Mutating a minibinder against tRNA dimethylallyltransferase

The surface this binder covers on tRNA dimethylallyltransferase from Candidatus Cloacimonadota is a mix of loops and helices, with exposed hydrophobic side chains set among polar and charged ones. The binder has 70 residues and three helices. Every structure described here is a computed model of the two proteins together, and every binding outcome is a prediction from such models, not a measurement.

Target sequence: MIPILVIEGATASGKSNLAIKLAEALKTEIISADSRQVYKYMDIGTAKVSAEQRKQIPHHLIDIITPDEVFNAGEFTKCAAAKIRELHTREMIPIICGGTGLYVRSLLDGLCKLPEISSQIRDSLKEQSASVGLEAMYSQLMALDPEYAAKISSKDSQRILRGLEVALGTGIPISRHWQNQTKGSTYLVYRILIDLPREILYKRINSRLHEMLSEGLIEEIKHLFMMGYNELSPGLNSLGYKEYIPYLQGHSSIEESTVLAAQHHRNYAKRQATWYRKCKYDLTLMDSQVKISEVVNRIEIALTGDNNANRS

Starting binder sequence: MEEVLREVRELDDRWDELADNPDPTKEDIRRFSRKLAELFVKYRGNKQFQKFLENLAEEFYEFVQMAAGR

At the start, binder helix 1 runs from target E231 and L232, past K242, to N267 and R271. Helix 2 touches target Q140, A143 and L144, while helix 3 stretches from target L232 to W275 and K278. Each trial mutates the best design so far and is compared with it.

Trial 1. What does Q65E, in helix 3, do to the starting design? Result: it is predicted to be tolerated, without a clear gain, and is not kept. Q65 lies against target L102, I172 and W275. The similarly shaped glutamate retains L102 and W275, loses I172 and forms a salt bridge with target R105, apparently an even trade.

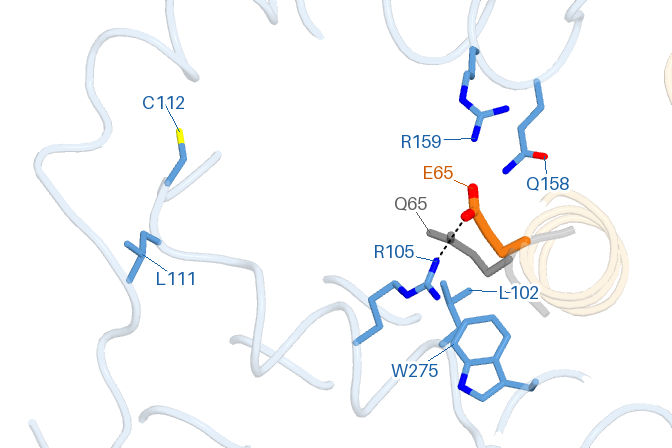
Q65E, with the old side chain in gray, the new one in orange and target residues, including L102, R105 and W275, in blue. Dashes in these pictures mark polar contacts in a single prediction; the text follows the consensus of the predictions, so the two can differ.

Trial 2. Does R70K, at the binder's C-terminus, make a difference? Result: computed binding stays about level, so R70 remains. Arginine has no consistent partner, whereas K70 hydrogen-bonds through its backbone to target R105. A bond made by a presumably mobile chain end may be worth little.

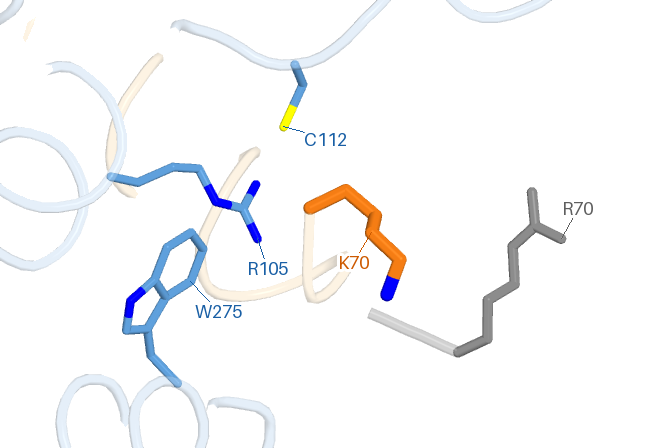
R70K near target R105, C112 and W275, with the old binder overlaid on the new pose.

Trial 3. How does G45D, in the loop before helix 3, fare? Result: the predicted effect is neutral, and G45 stays. Neither glycine nor aspartate makes a lasting contact with the target, which fits the lack of change.

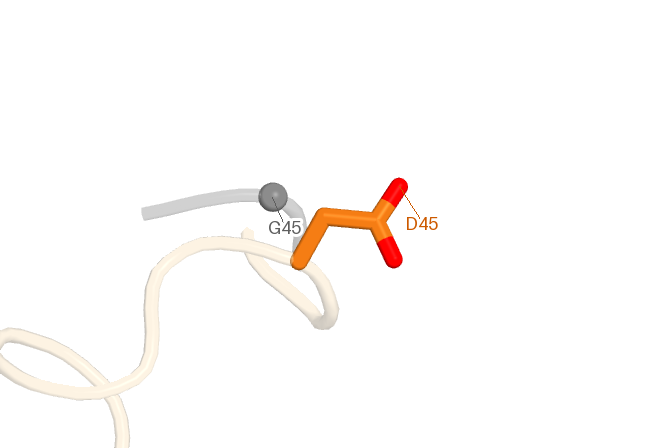
G45D, with no target residue close enough to be drawn.

Trial 4. What follows from V64I in helix 3? Result: predicted affinity increases, and this becomes the best design so far. Valine rests against target G171, while the larger isoleucine only grazes target G169 and T170, so local packing does not explain the gain. Elsewhere, binder R30 meets target Q120, binder K51 meets target V70, and binder E58 hydrogen-bonds to the backbone of target A73. The benefit may come from a subtle adjustment in how the binder sits.

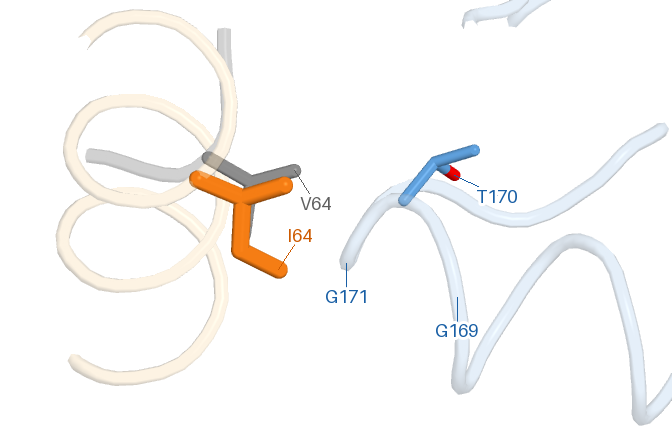
V64I beside target G169, T170 and G171.

Trial 5. With V64I in place, what does D20Y do in helix 1? Result: computed binding goes down, and D20 is retained. Aspartate hydrogen-bonds to target N267; tyrosine instead leans on target H264 and N267. The binder shifts, separating its R30, F40 and K51 from target Q120, L144 and V70, respectively. This site seems better suited to a short polar group than a bulky ring.

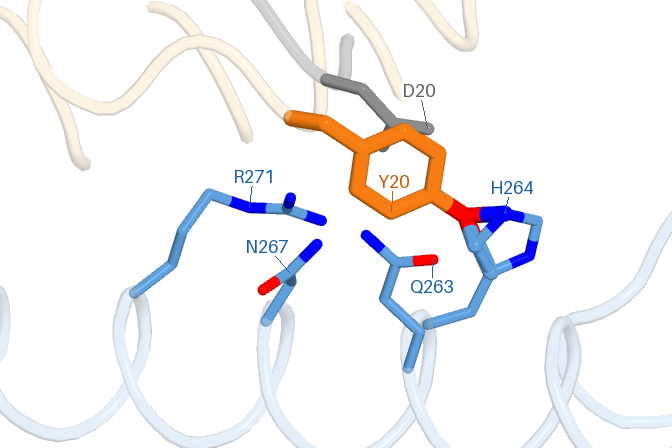
D20Y with target Q263, H264, N267 and R271.

Trial 6. How does the design respond to F49Y in helix 3? Result: the mutation is predicted to be severely damaging and is dropped. F49 sits against target L232, but with tyrosine the binder cannot be placed reliably. The only addition is a hydroxyl, suggesting that a polar group is costly in this hydrophobic setting.

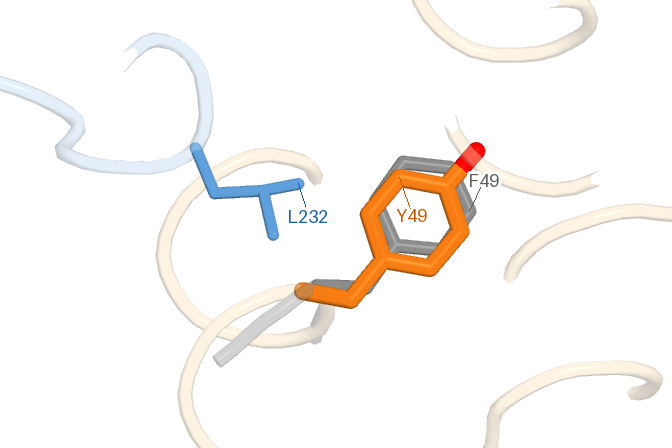
F49Y beside target L232, with the variant overlaid on the earlier design's pose.

Trial 7. What is the effect of Y61A, further along helix 3? Result: the predicted effect is negative, so Y61 stays. The tyrosine spreads across target L102, L111, T170, G171 and I172, while alanine reaches only G171. Removing the ring probably leaves this largely hydrophobic patch poorly covered.

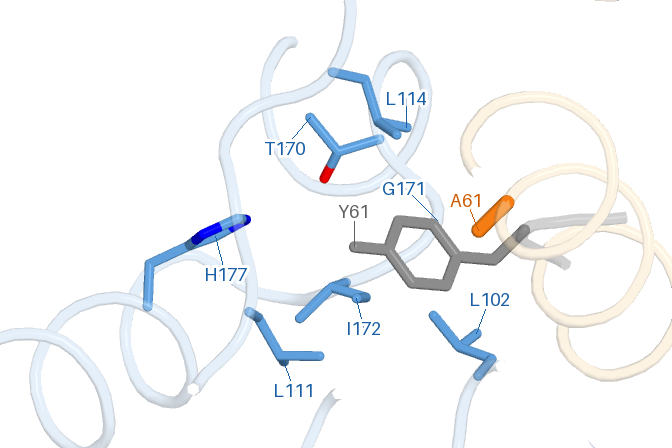
Y61A among target residues including L102, L111, T170, G171 and I172.

Trial 8. What happens with Q48L, early in helix 3? Result: predicted affinity decreases, and the mutation is discarded. Glutamine touches target L232 and hydrogen-bonds to target N230; leucine keeps the packing but cannot make that bond. Although binder Q65 gains contact with target L102, binder V8 and R30 lose their partners, and binder D12 loses its salt bridge to target K242. Hydrophobic contact alone seems a poor substitute for glutamine.

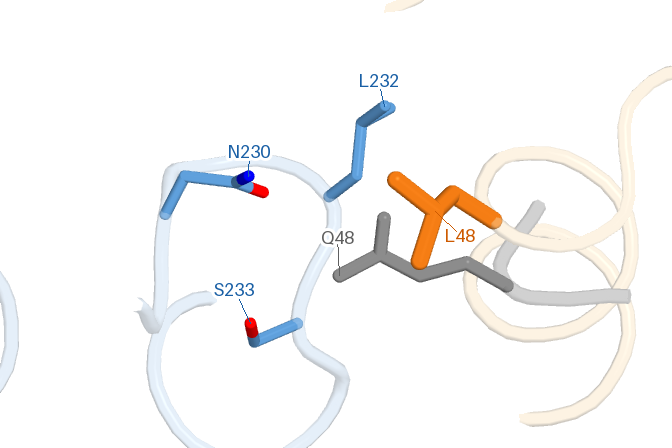
Q48L next to target N230, L232 and S233.

Trial 9. How does M66R, late in helix 3, turn out? Result: computed binding goes down sharply, and M66 is kept. Methionine nestles against target R271 and W275, with its backbone hydrogen-bonded to target K278. The arginine variant yields no trustworthy model of the complex. A plausible cause is repulsion between the new positive charge and target R271 and K278.

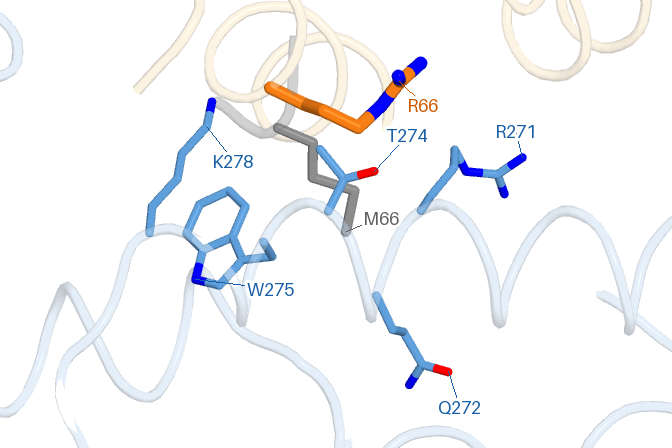
M66R with target residues including R271, W275 and K278.

Trial 10. Does R34N, in helix 2, change the prediction? Result: predicted affinity is essentially unchanged, so R34 remains. Arginine only brushes target S124, whereas asparagine both contacts and hydrogen-bonds to target Q120. The new bond may do little more than replace bonds to water.

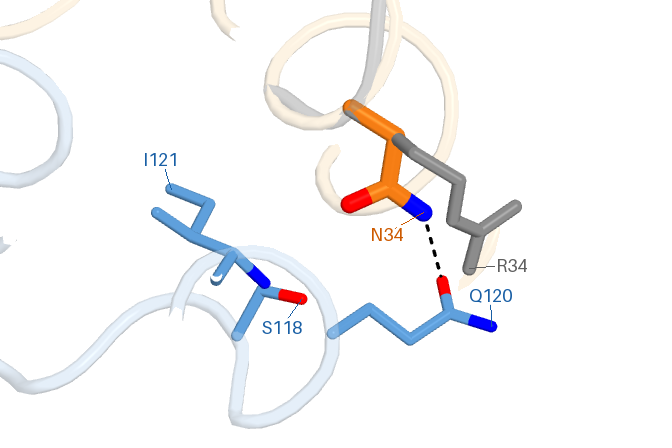
R34N near target S118, Q120 and I121, with the old binder overlaid on the new pose.

Trial 11. What comes of R9E in helix 1? Result: the predicted effect is strongly negative, and R9 stays. Arginine forms a salt bridge with target E231, while glutamate finds no stable partner and may be repelled by E231. Binder Q65 picks up target L102, but binder R30, E58 and Y61 lose their respective links to target Q120, A73 and T170.

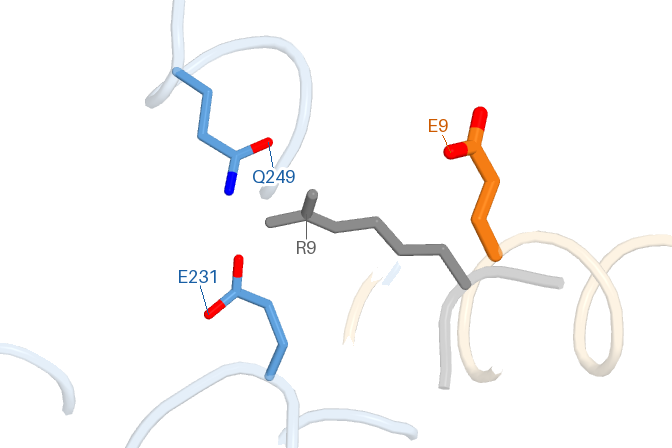
R9E with target E231 and Q249.

Trial 12. What does Q48H do in helix 3? Result: predicted affinity decreases steeply, so Q48 is retained. With histidine, no dependable binding arrangement emerges to compare with glutamine's contacts at target N230 and L232. Taken with Q48L, this suggests that the flexible amide fits in a way that neither a branched hydrocarbon nor a rigid polar ring can copy.

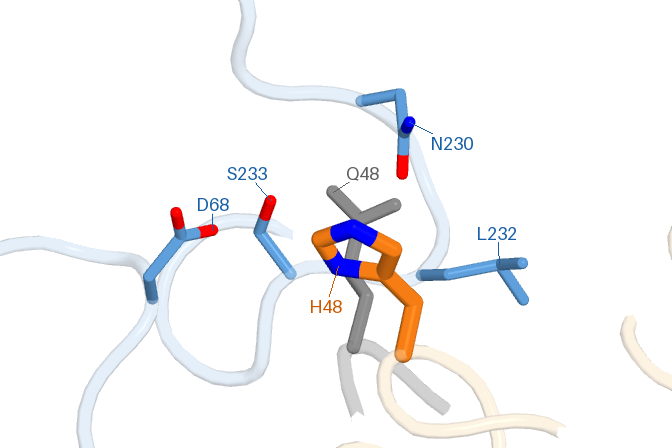
Q48H with target D68, N230, L232 and S233.

Trial 13. How does R9N fare in helix 1? Result: it is predicted to be damaging and is set aside. The salt bridge to target E231 disappears with nothing in its place, and binder V8 and K51 come away from target L232 and V70, respectively. Neutral asparagine costs less than glutamate does, as expected if removing the attraction hurts and reversing the charge hurts more.

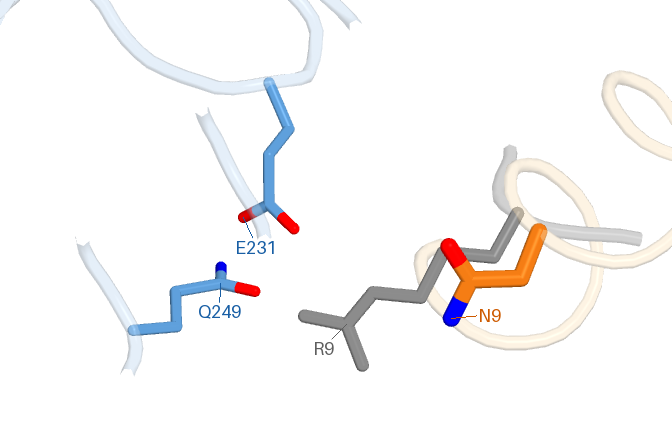
R9N with target E231 and Q249.

Trial 14. What is the outcome of F49Q in helix 3? Result: computed binding goes down by a wide margin, and F49 stays. Glutamine removes the ring that meets target L232, and the binder's position becomes uncertain. Both replacements tried here add polarity, pointing to a need for a nonpolar side chain, whether for the interface or for the binder's own fold.

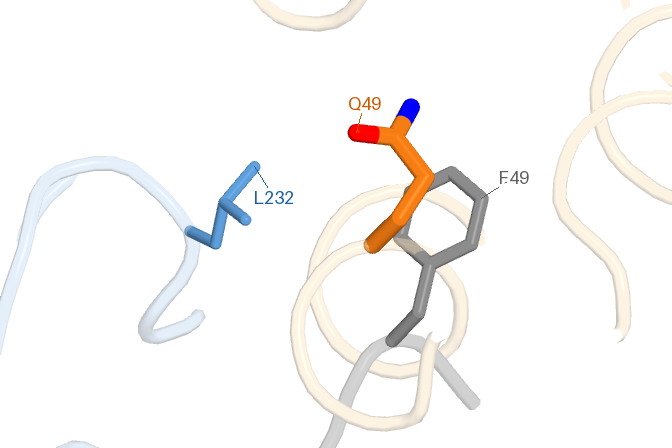
F49Q beside target L232.

Trial 15. How does the design respond to V8I in helix 1? Result: the predicted effect is negative, so V8 remains. Both side chains touch target L232, but with isoleucine the salt bridge from binder R9 to target E231 breaks, and binder R30 and Y61 lose contact with target Q120 and T170, respectively. The extra bulk may nudge helix 1 out of position.

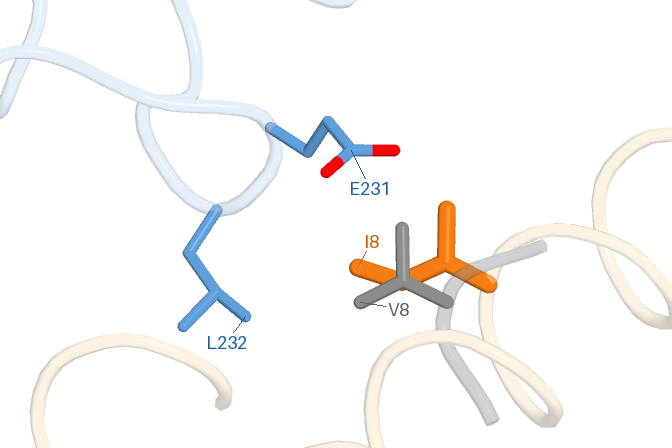
V8I next to target E231 and L232.

Trial 16. What does N55S do in the middle of helix 3? Result: it is predicted to be advantageous, making V64I+N55S the best design so far. Asparagine and serine both rest on target P234, so that contact offers no direct explanation. Binder D20 gains a hydrogen bond to target Q263, perhaps because the smaller residue lets the binder settle differently. Binder R30 loses target Q120 here too, which makes that loss a doubtful explanation for earlier setbacks.

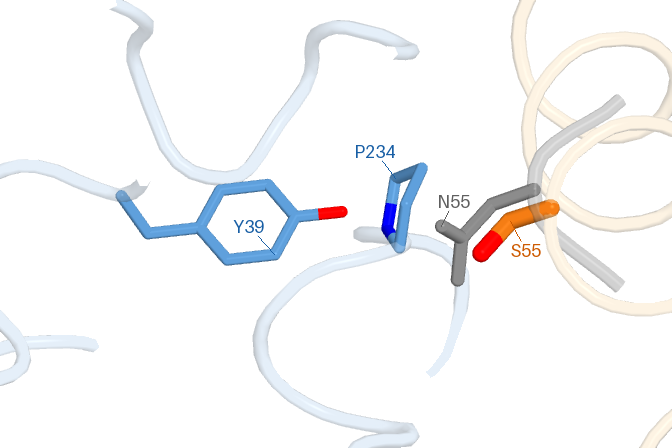
N55S with target Y39 and P234.

Trial 17. What happens when E58N, in helix 3, is added to V64I+N55S? Result: computed binding goes up, and the mutation is kept. Glutamate lies against target N72 and hydrogen-bonds to the backbone of target A73; asparagine bonds to the backbone of target F71 instead. A shorter, neutral amide, able to donate as well as accept hydrogen bonds, may suit this loop better and cost less to remove from water.

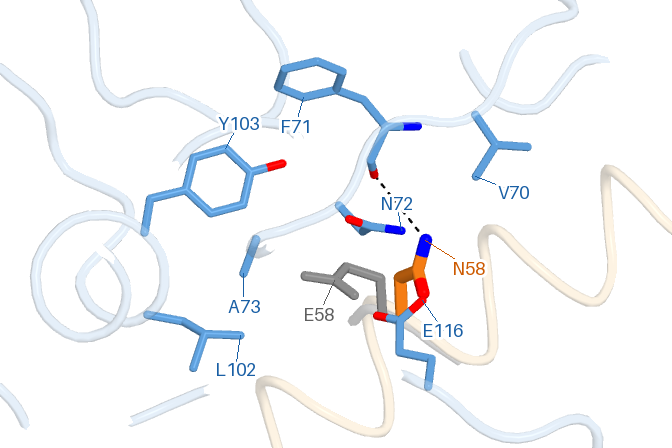
E58N among target residues including V70, F71, N72 and A73.

The best design overall is V64I+N55S+E58N. Its predicted binding is far better than that of the start, and its interface is modeled with confidence.

Final binder sequence: MEEVLREVRELDDRWDELADNPDPTKEDIRRFSRKLAELFVKYRGNKQFQKFLESLANEFYEFIQMAAGR

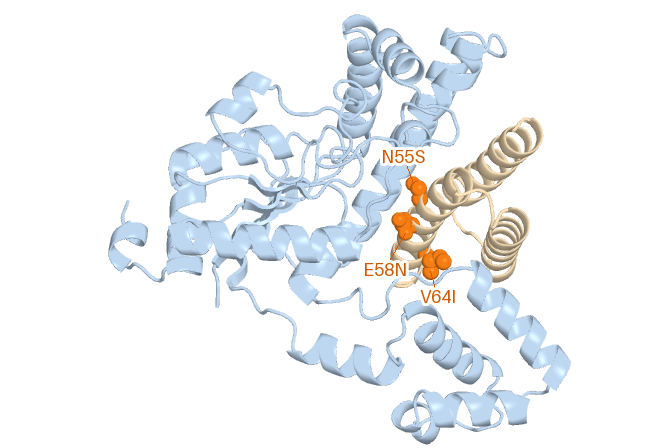
The whole final complex, with the target in pale blue, the binder in pale orange and the side chains that differ from the start as orange spheres.

What this target wants, according to the predictions, begins with a close-fitting hydrophobic cover for its L232, supplied by binder M1, V4, V8, F49 and F52. Phenylalanine is strongly favored over tyrosine or glutamine at binder position 49, and valine over isoleucine at 8. Beside them, glutamine is preferred to leucine or histidine at 48, although its hydrogen bond to target N230 is absent from the final model and may not be the whole reason.

Along helix 1, the predictions favor complementary charges and compact polar groups: arginine at 9 opposite target E231, and aspartate at 20 opposite target Q263 and N267. Binder D12 and D16 also pair with target K242, though no trial tests them. Along helix 3, they favor a small serine at 55 against target P234, a neutral asparagine at 58 by the backbone of target F71, a large tyrosine at 61 on target L102, and methionine at 66 against target Y268, R271 and W275. Isoleucine is preferred at 64, probably for an indirect reason.

The predictions argue against polarity at binder position 49, removing or reversing the charge at 9, extra bulk at 8 or 20, trimming the ring at 61, and a positive charge at 66. The mutations tried at 34, 45, 65 and 70 make little difference, even when they add a hydrogen bond or salt bridge, so a new contact alone is no guarantee of higher predicted affinity.